# Side-chain mutations in a minibinder directed at a Psychrobacter CDI immunity protein

The target was a CDI immunity protein domain-containing protein from Psychrobacter, and the sequence used may represent a single domain of it.

Target sequence: MFTIDDLNYDYVPVNPDDLYFFYDWRFKITIGNRQSQIIEGCFSTFYADGIFLEAIVNVLLKYEEAGVEGCWWYYPDLESAYPEDVFEGVCFELGFDDPANRIYVTEQENFQYTKLACQRFVEIHPEHKRLITIILDNWMPLNSI

The starting design was a helical minibinder of 63 residues: MSERELAKAIYENGGKYPDGSPLDPEQKERFVRFLYKMVAFYIYAGDYEQLDRLKKRFSHELQ

A model of the two together, with the target as the first chain:
């Protein structure tokens, strides 16, 4: 059994040619779908800001949030005074000025989208394949705990 | 207040702190960086209606 503290996920890769990879429509599942656009935008932003691995660990293994300027990926706060923070599942948010930019997915959907992003990440960074495999193999839905 | 809640409050208050005071230089830089990320996203998504609204609202910051 591993612990989260044993993982080295502080890698910060910045390659300008790779910044557009997640925005490449050829990797979208559904073209023109606002849901996929927002989710891909969030992962692209995490990658561009050098926190892709930290974000994956925070959300999938720690059940915490990940965020950078304008982009958030988080669990509900069922006791929040803000109605938009009371929901089921997981939320991807890109910006604040349009409700269509908040995408609510189930935990299973969250995992499937994360797997797709991780597949592309490993294509760019095969040296991180083992770490990505460990993270994905150890995910459990928060509701099962 | 969380970082996300503060960022949201600043955005909703037109680029100022919730009490109406102007952002200090470090927070202003973070806010402008956020705005440019949204510009890039709306161009990528082809959402020119939202791009125009963002540019009109924050024209000073997005010069």

The site on the target combined acidic groups with nonpolar surfaces. Its strands and loops presented Trp72, Tyr74, Leu94 and Phe96 among the carboxylates of Glu69, Asp85, Glu93 and Asp97, while its helices contributed Tyr23, Arg34, Gln37, Ile38, Glu40 and Asp49. The binder met this surface mainly through its first two helices.

All structures and binding outcomes described here are predictions, with no experimental measurements behind them. Each trial mutated the best design so far, called the working design, and was judged against it.

## Trial 1: Tyr44 to Gly

Mutating Tyr44 to Gly was predicted to be harmful. From the binder's second helix, the tyrosine had rested against target Tyr23 and formed a hydrogen bond with target Glu40. The glycine variant could not be placed reliably on the target. It probably suffered from losing both interactions, and the flexibility of glycine may also have weakened the helix. Tyr44 was retained.

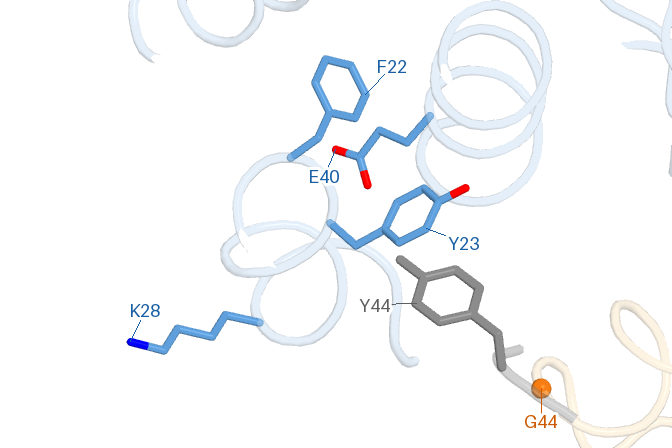
Tyr44 to Gly near target Tyr23 and Glu40, with the old side chain in gray, the new residue in orange and target residues in blue. Only one of the repeated predictions is pictured each time, with dashes for its possible hydrogen bonds; the text follows the consensus of the predictions, so the two can differ.

## Trial 2: Lys8 to Glu

Lys8 to Glu, in the first helix, was also predicted to be harmful and was discarded. The lysine had formed a salt bridge with target Glu84 and lain against target Phe96, although it was near the like charge of target Arg102. No dependable binding mode emerged for the variant, plausibly because a negative charge was repelled by this largely acidic surface.

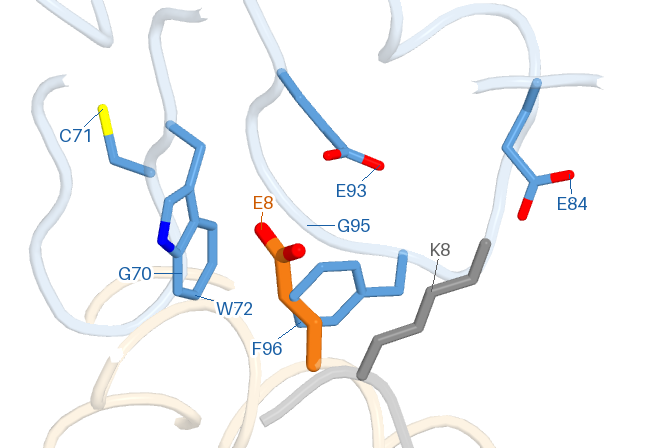
Lys8 to Glu, overlaid on the earlier design's pose, with target Trp72, Glu84, Glu93 and Phe96.

## Trial 3: Gln27 to Arg

Changing Gln27 to Arg was predicted to be helpful. The glutamine, in the second helix, had made no persistent contact, whereas the longer, positively charged arginine formed a salt bridge with target Glu69. Binder Arg30 ceased to pack against that glutamate, but the new charge pair apparently outweighed the loss. Arg27 entered the working design.

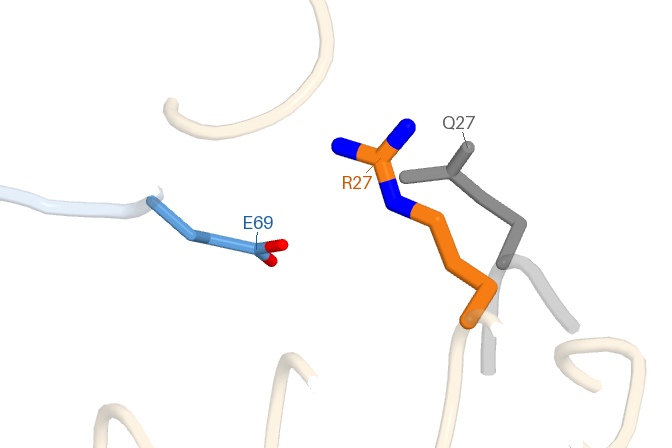
Gln27 to Arg beside target Glu69.

## Trial 4: Leu6 to Glu and Ala7 to Ser

Together, Leu6 to Glu and Ala7 to Ser were predicted to be harmless but of no clear benefit. Position 6 of the first helix did not engage the target in either form. Ser7 preserved the alanine's contact with target Phe96 and added a hydrogen bond to target Glu69. Elsewhere, hydrogen bonds appeared to target Asp97 and Tyr20, while binder Arg30 lost its salt bridge to target Glu69. Gains and losses may have balanced, and neither mutation was kept.

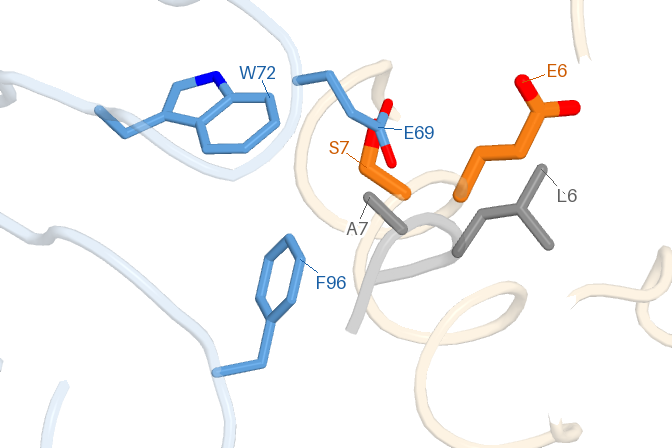
Leu6 to Glu and Ala7 to Ser, with target Glu69, Trp72 and Phe96.

## Trial 5: Lys37 to His and His60 to Glu

The combination of Lys37 to His and His60 to Glu was predicted to be very helpful. In the second helix, His37 lay against target Thr45 as the lysine had, but replaced the salt bridge to target Asp49 with a hydrogen bond. Binder position 60, in a loop, had no lasting target contact before or after.

The first helix also changed its contacts. Binder Arg4 and Tyr11 gained hydrogen bonds to target Tyr74 and Asp97, respectively, and binder Glu3 and Glu5 no longer sat close to target carboxylates, although binder Lys8 lost its salt bridge. The compact histidine may have let the binder settle more favorably, but neither mutation was tested alone, so the credit belonged to the pair. Both were carried forward.

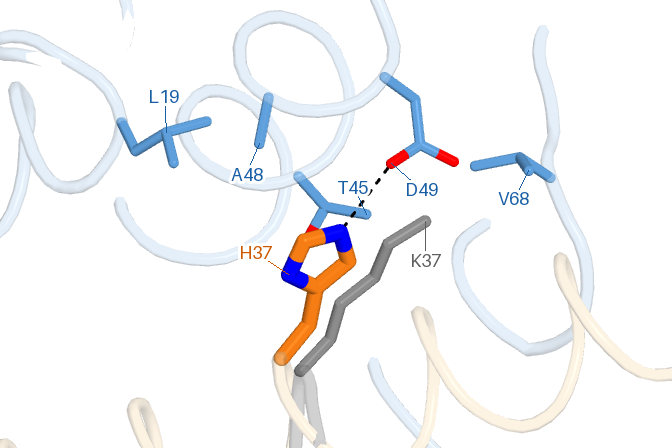
Lys37 to His with target Thr45, Ala48 and Asp49.

## Trial 6: Asp47 to Glu

Asp47 to Glu was predicted to be harmful. Either residue at this binder loop position formed a salt bridge with target Arg34. In the variant, binder Phe34 and Phe41 gained packing contacts, while binder Arg4 lost its hydrogen bond to target Tyr74. Accommodating the longer side chain may have nudged the binder, though the contacts offered no clear explanation. Asp47 stayed.

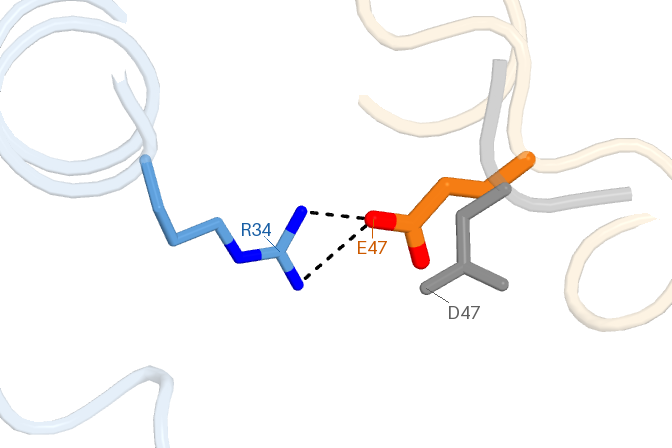
Asp47 to Glu beside target Arg34.

## Trial 7: Arg4 to Leu

A strongly harmful effect was predicted for Arg4 to Leu. This first-helix arginine had lain against target Trp72 and Tyr74, donated a hydrogen bond to the latter, and formed salt bridges with target Asp85 and Glu93. With leucine, the complex had no well-defined arrangement. Arginine probably suited this patch because its flat, charged tip can engage aromatic rings and carboxylates at once, whereas leucine offers only a shorter nonpolar surface. The mutation was rejected.

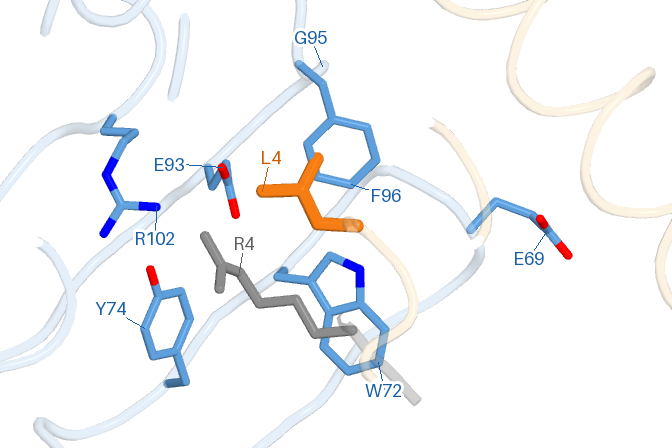
Arg4 to Leu, overlaid on the earlier design's pose, with target Trp72, Tyr74, Glu93 and Arg102.

## Trial 8: Lys55 to Ile

Lys55 to Ile was predicted to be harmless, with essentially no net effect. Neither side chain at this third-helix position made steady contact with the target, which may explain the tolerance. The modelled binder nevertheless shifted: its Arg4 exchanged a salt bridge with target Glu93 for one with Glu65, and its Ala7 moved from target Phe96 to Trp72. The working design was left unchanged.

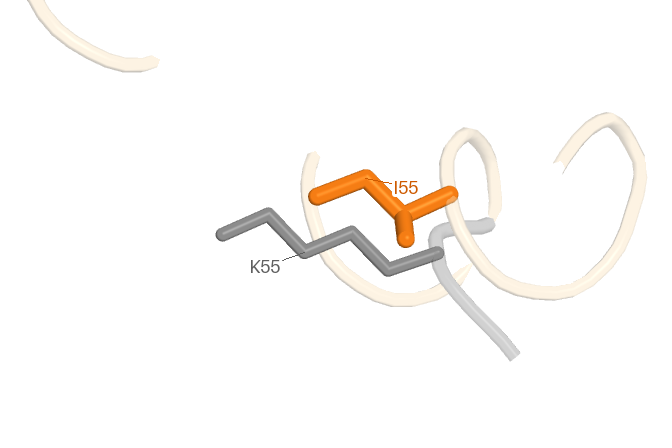
Lys55 to Ile, with no target residue near enough to be drawn.

## Trial 9: Ser21 to Thr and Asp47 to Glu

Introduced together, Ser21 to Thr and Asp47 to Glu were predicted to be harmful. Binder loop position 21 had no persistent target partner, and Glu47 maintained the salt bridge with target Arg34. Binder Arg4, however, traded its polar links to target Tyr74 and Glu93 for a bridge to Glu65, and binder Glu3 approached the like charge of target Glu69. The outcome resembled that of Glu47 alone, so the threonine need not have contributed. Both were dropped.

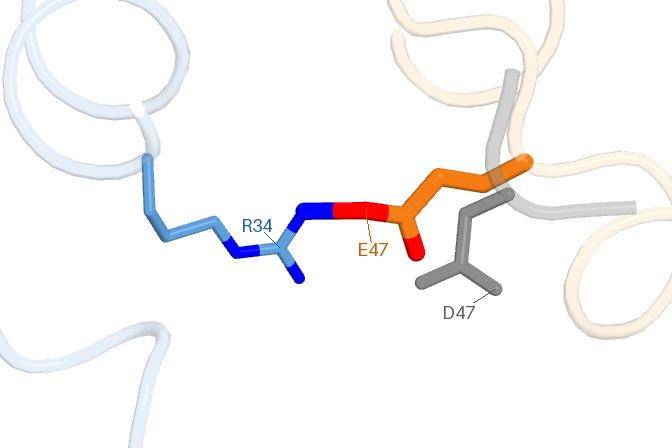
Asp47 to Glu in the double mutant, with target Arg34.

## Trial 10: Met38 to Ser

Mutating Met38 to Ser was predicted to be very harmful. The methionine had extended from the second helix onto target Leu94 and Gly95, and the serine variant found no convincing position on the target. A short polar side chain presumably could not cover this nonpolar patch. Met38 was kept.

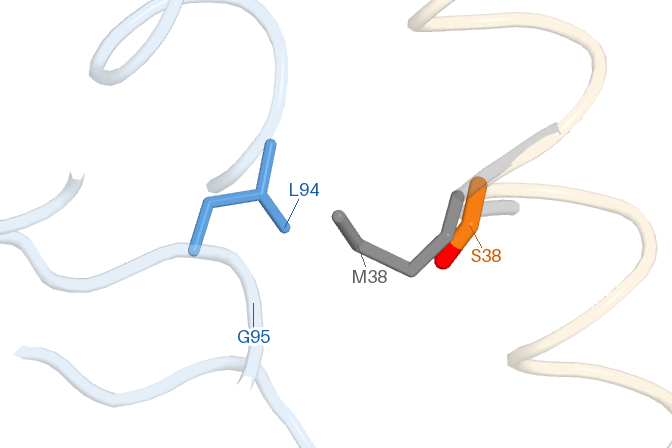
Met38 to Ser with target Leu94 and Gly95.

## Trial 11: Tyr44 to Phe

For Tyr44 to Phe, the predicted effect was severely harmful. In the working design, the tyrosine contacted target Tyr23, Gln37 and Glu40 and formed a hydrogen bond with the glutamate. Phenylalanine lay instead against target Tyr20 and Tyr23, and binder Ala7 and Arg30 lost contact with target Glu69. Since only a hydroxyl group had been removed, its hydrogen bond probably helped to position both the ring and the binder. The tyrosine remained.

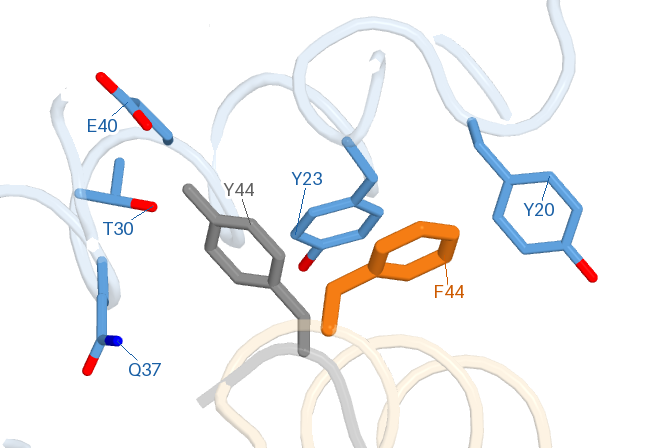
Tyr44 to Phe with target Tyr20, Tyr23, Gln37 and Glu40.

## Trial 12: Ala45 to Thr and Asp47 to Glu

Ala45 to Thr with Asp47 to Glu was predicted to be harmless, roughly matching the working design. The alanine, in the second helix, had only grazed target Gln37, whereas the larger threonine packed against it. Glu47 again paired with target Arg34. Because Glu47 alone had been unfavorable, the added packing may have offset its cost. The pair was not adopted.

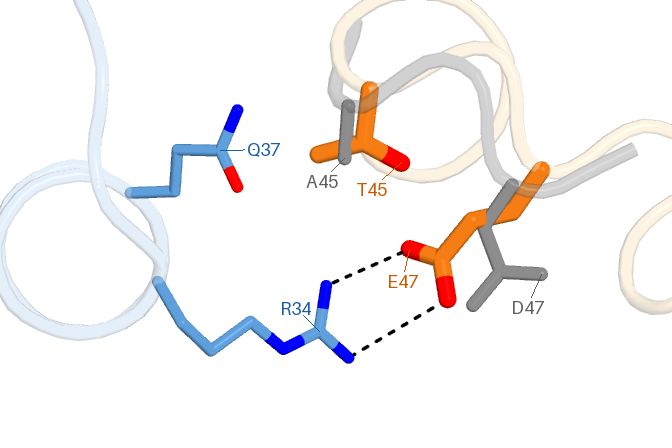
Ala45 to Thr and Asp47 to Glu, with target Arg34 and Gln37.

## Trial 13: Lys8 to Glu and Phe31 to Pro

Combining Lys8 to Glu with Phe31 to Pro was predicted to be highly harmful. Lys8 had rested on target Phe96, and Phe31 had made only marginal contact with target Glu69. The variant could not be positioned with confidence and was discarded. Glu8 had already been unfavorable in an earlier design, and proline, which lacks a backbone amide hydrogen, may have disrupted the second helix. Their contributions could not be separated.

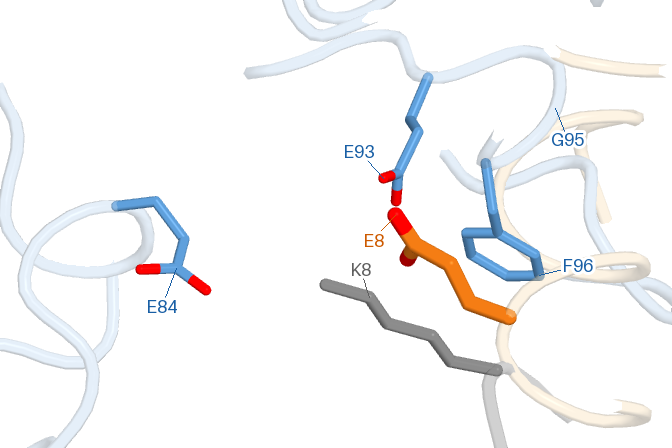
Lys8 to Glu in the double mutant, overlaid on the earlier design's pose, with target Glu84, Glu93 and Phe96.

## Trial 14: Ala7 to Leu

Ala7 to Leu was predicted to be very harmful. The alanine had fitted against target Glu69 and Phe96, and leucine left the binding geometry unresolved. Given that serine had been tolerated here in a double mutant, the likely problem was bulk where the first helix closely approached the target. Ala7 was retained.

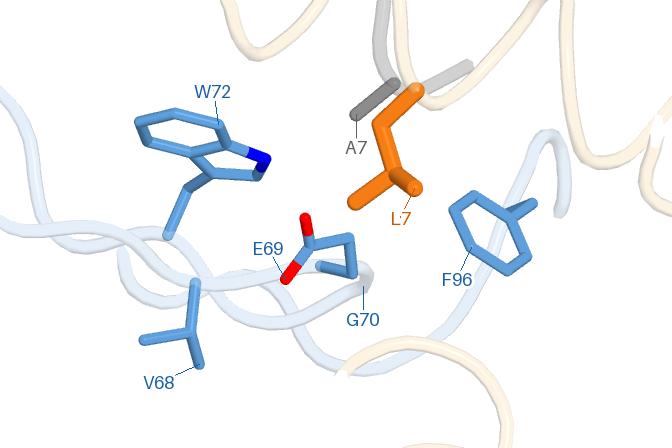
Ala7 to Leu with target Glu69, Trp72 and Phe96.

## Trial 15: Phe41 to Ser

Changing Phe41 to Ser had a large harmful effect in the prediction. From the second helix, the ring had covered target Gln37, Ile38 and Leu94. Serine instead touched target Tyr23 and formed a hydrogen bond with target Arg34, while the first helix lost contacts with target Trp72, Phe96 and Asp97. The new polar interaction was apparently a poor substitute for a buried aromatic ring, and Phe41 stayed.

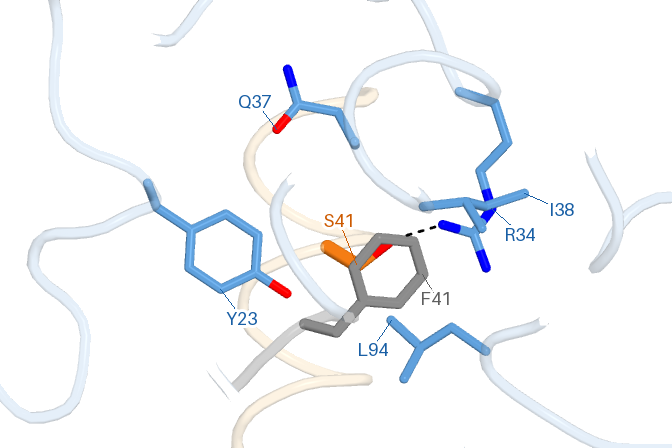
Phe41 to Ser with target Tyr23, Arg34, Gln37, Ile38 and Leu94.

## Trial 16: Arg33 to Lys

Arg33 to Lys was predicted to be harmless, making little difference either way. The second-helix arginine had formed a salt bridge with target Asp49, whereas lysine donated a hydrogen bond to the backbone of target Ala48. One polar contact seemed able to replace the other. The mutation was not carried forward.

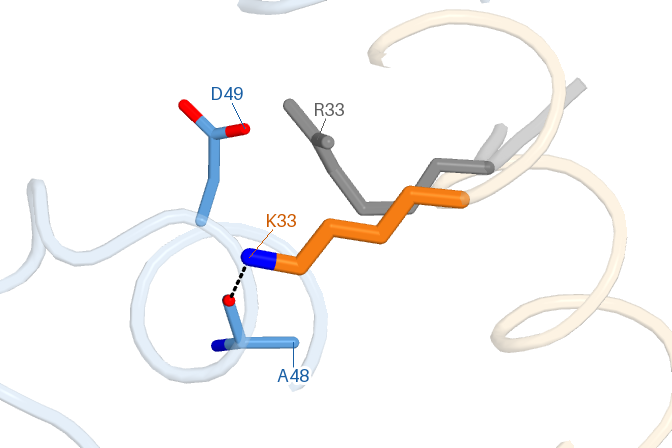
Arg33 to Lys with target Ala48 and Asp49.

## The design with Gln27 to Arg, Lys37 to His and His60 to Glu

The best design overall arose in trial 5 and was predicted to bind far better than the starting design.

Final sequence: MSERELAKAIYENGGKYPDGSPLDPERKERFVRFLYHMVAFYIYAGDYEQLDRLKKRFSEELQ

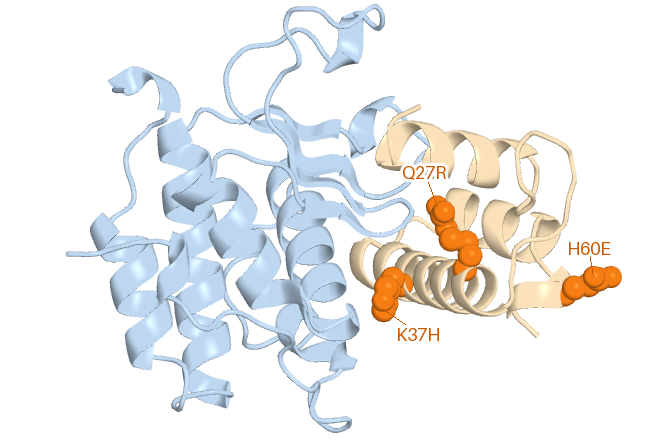
The final complex, with the target in pale blue, the binder in pale orange and the side chains of binder Arg27, His37 and Glu60 as orange spheres.

## What the target favored in a binder

The predictions favored a nonpolar center, with binder Met38 on target Leu94 and Gly95 and binder Phe41 on target Gln37, Ile38 and Leu94. Around it, they favored arginine at binder position 4 for the aromatic and acidic patch near target Trp72, tyrosine at position 44 to reach target Glu40, and a small residue at position 7 against target Phe96. Arginine at binder position 27 complemented target Glu69. Histidine at position 37, facing target Asp49, was favored in combination with binder Glu60.

Changes to avoid in the binder, according to the predictions, were small polar residues at positions 38 and 41, leucine at 4 or 7, a negative charge at 8 and loss of the hydroxyl at 44. Aspartate was generally preferred to glutamate at position 47, opposite target Arg34, whereas positions 33 and 55 tolerated the substitutions tried.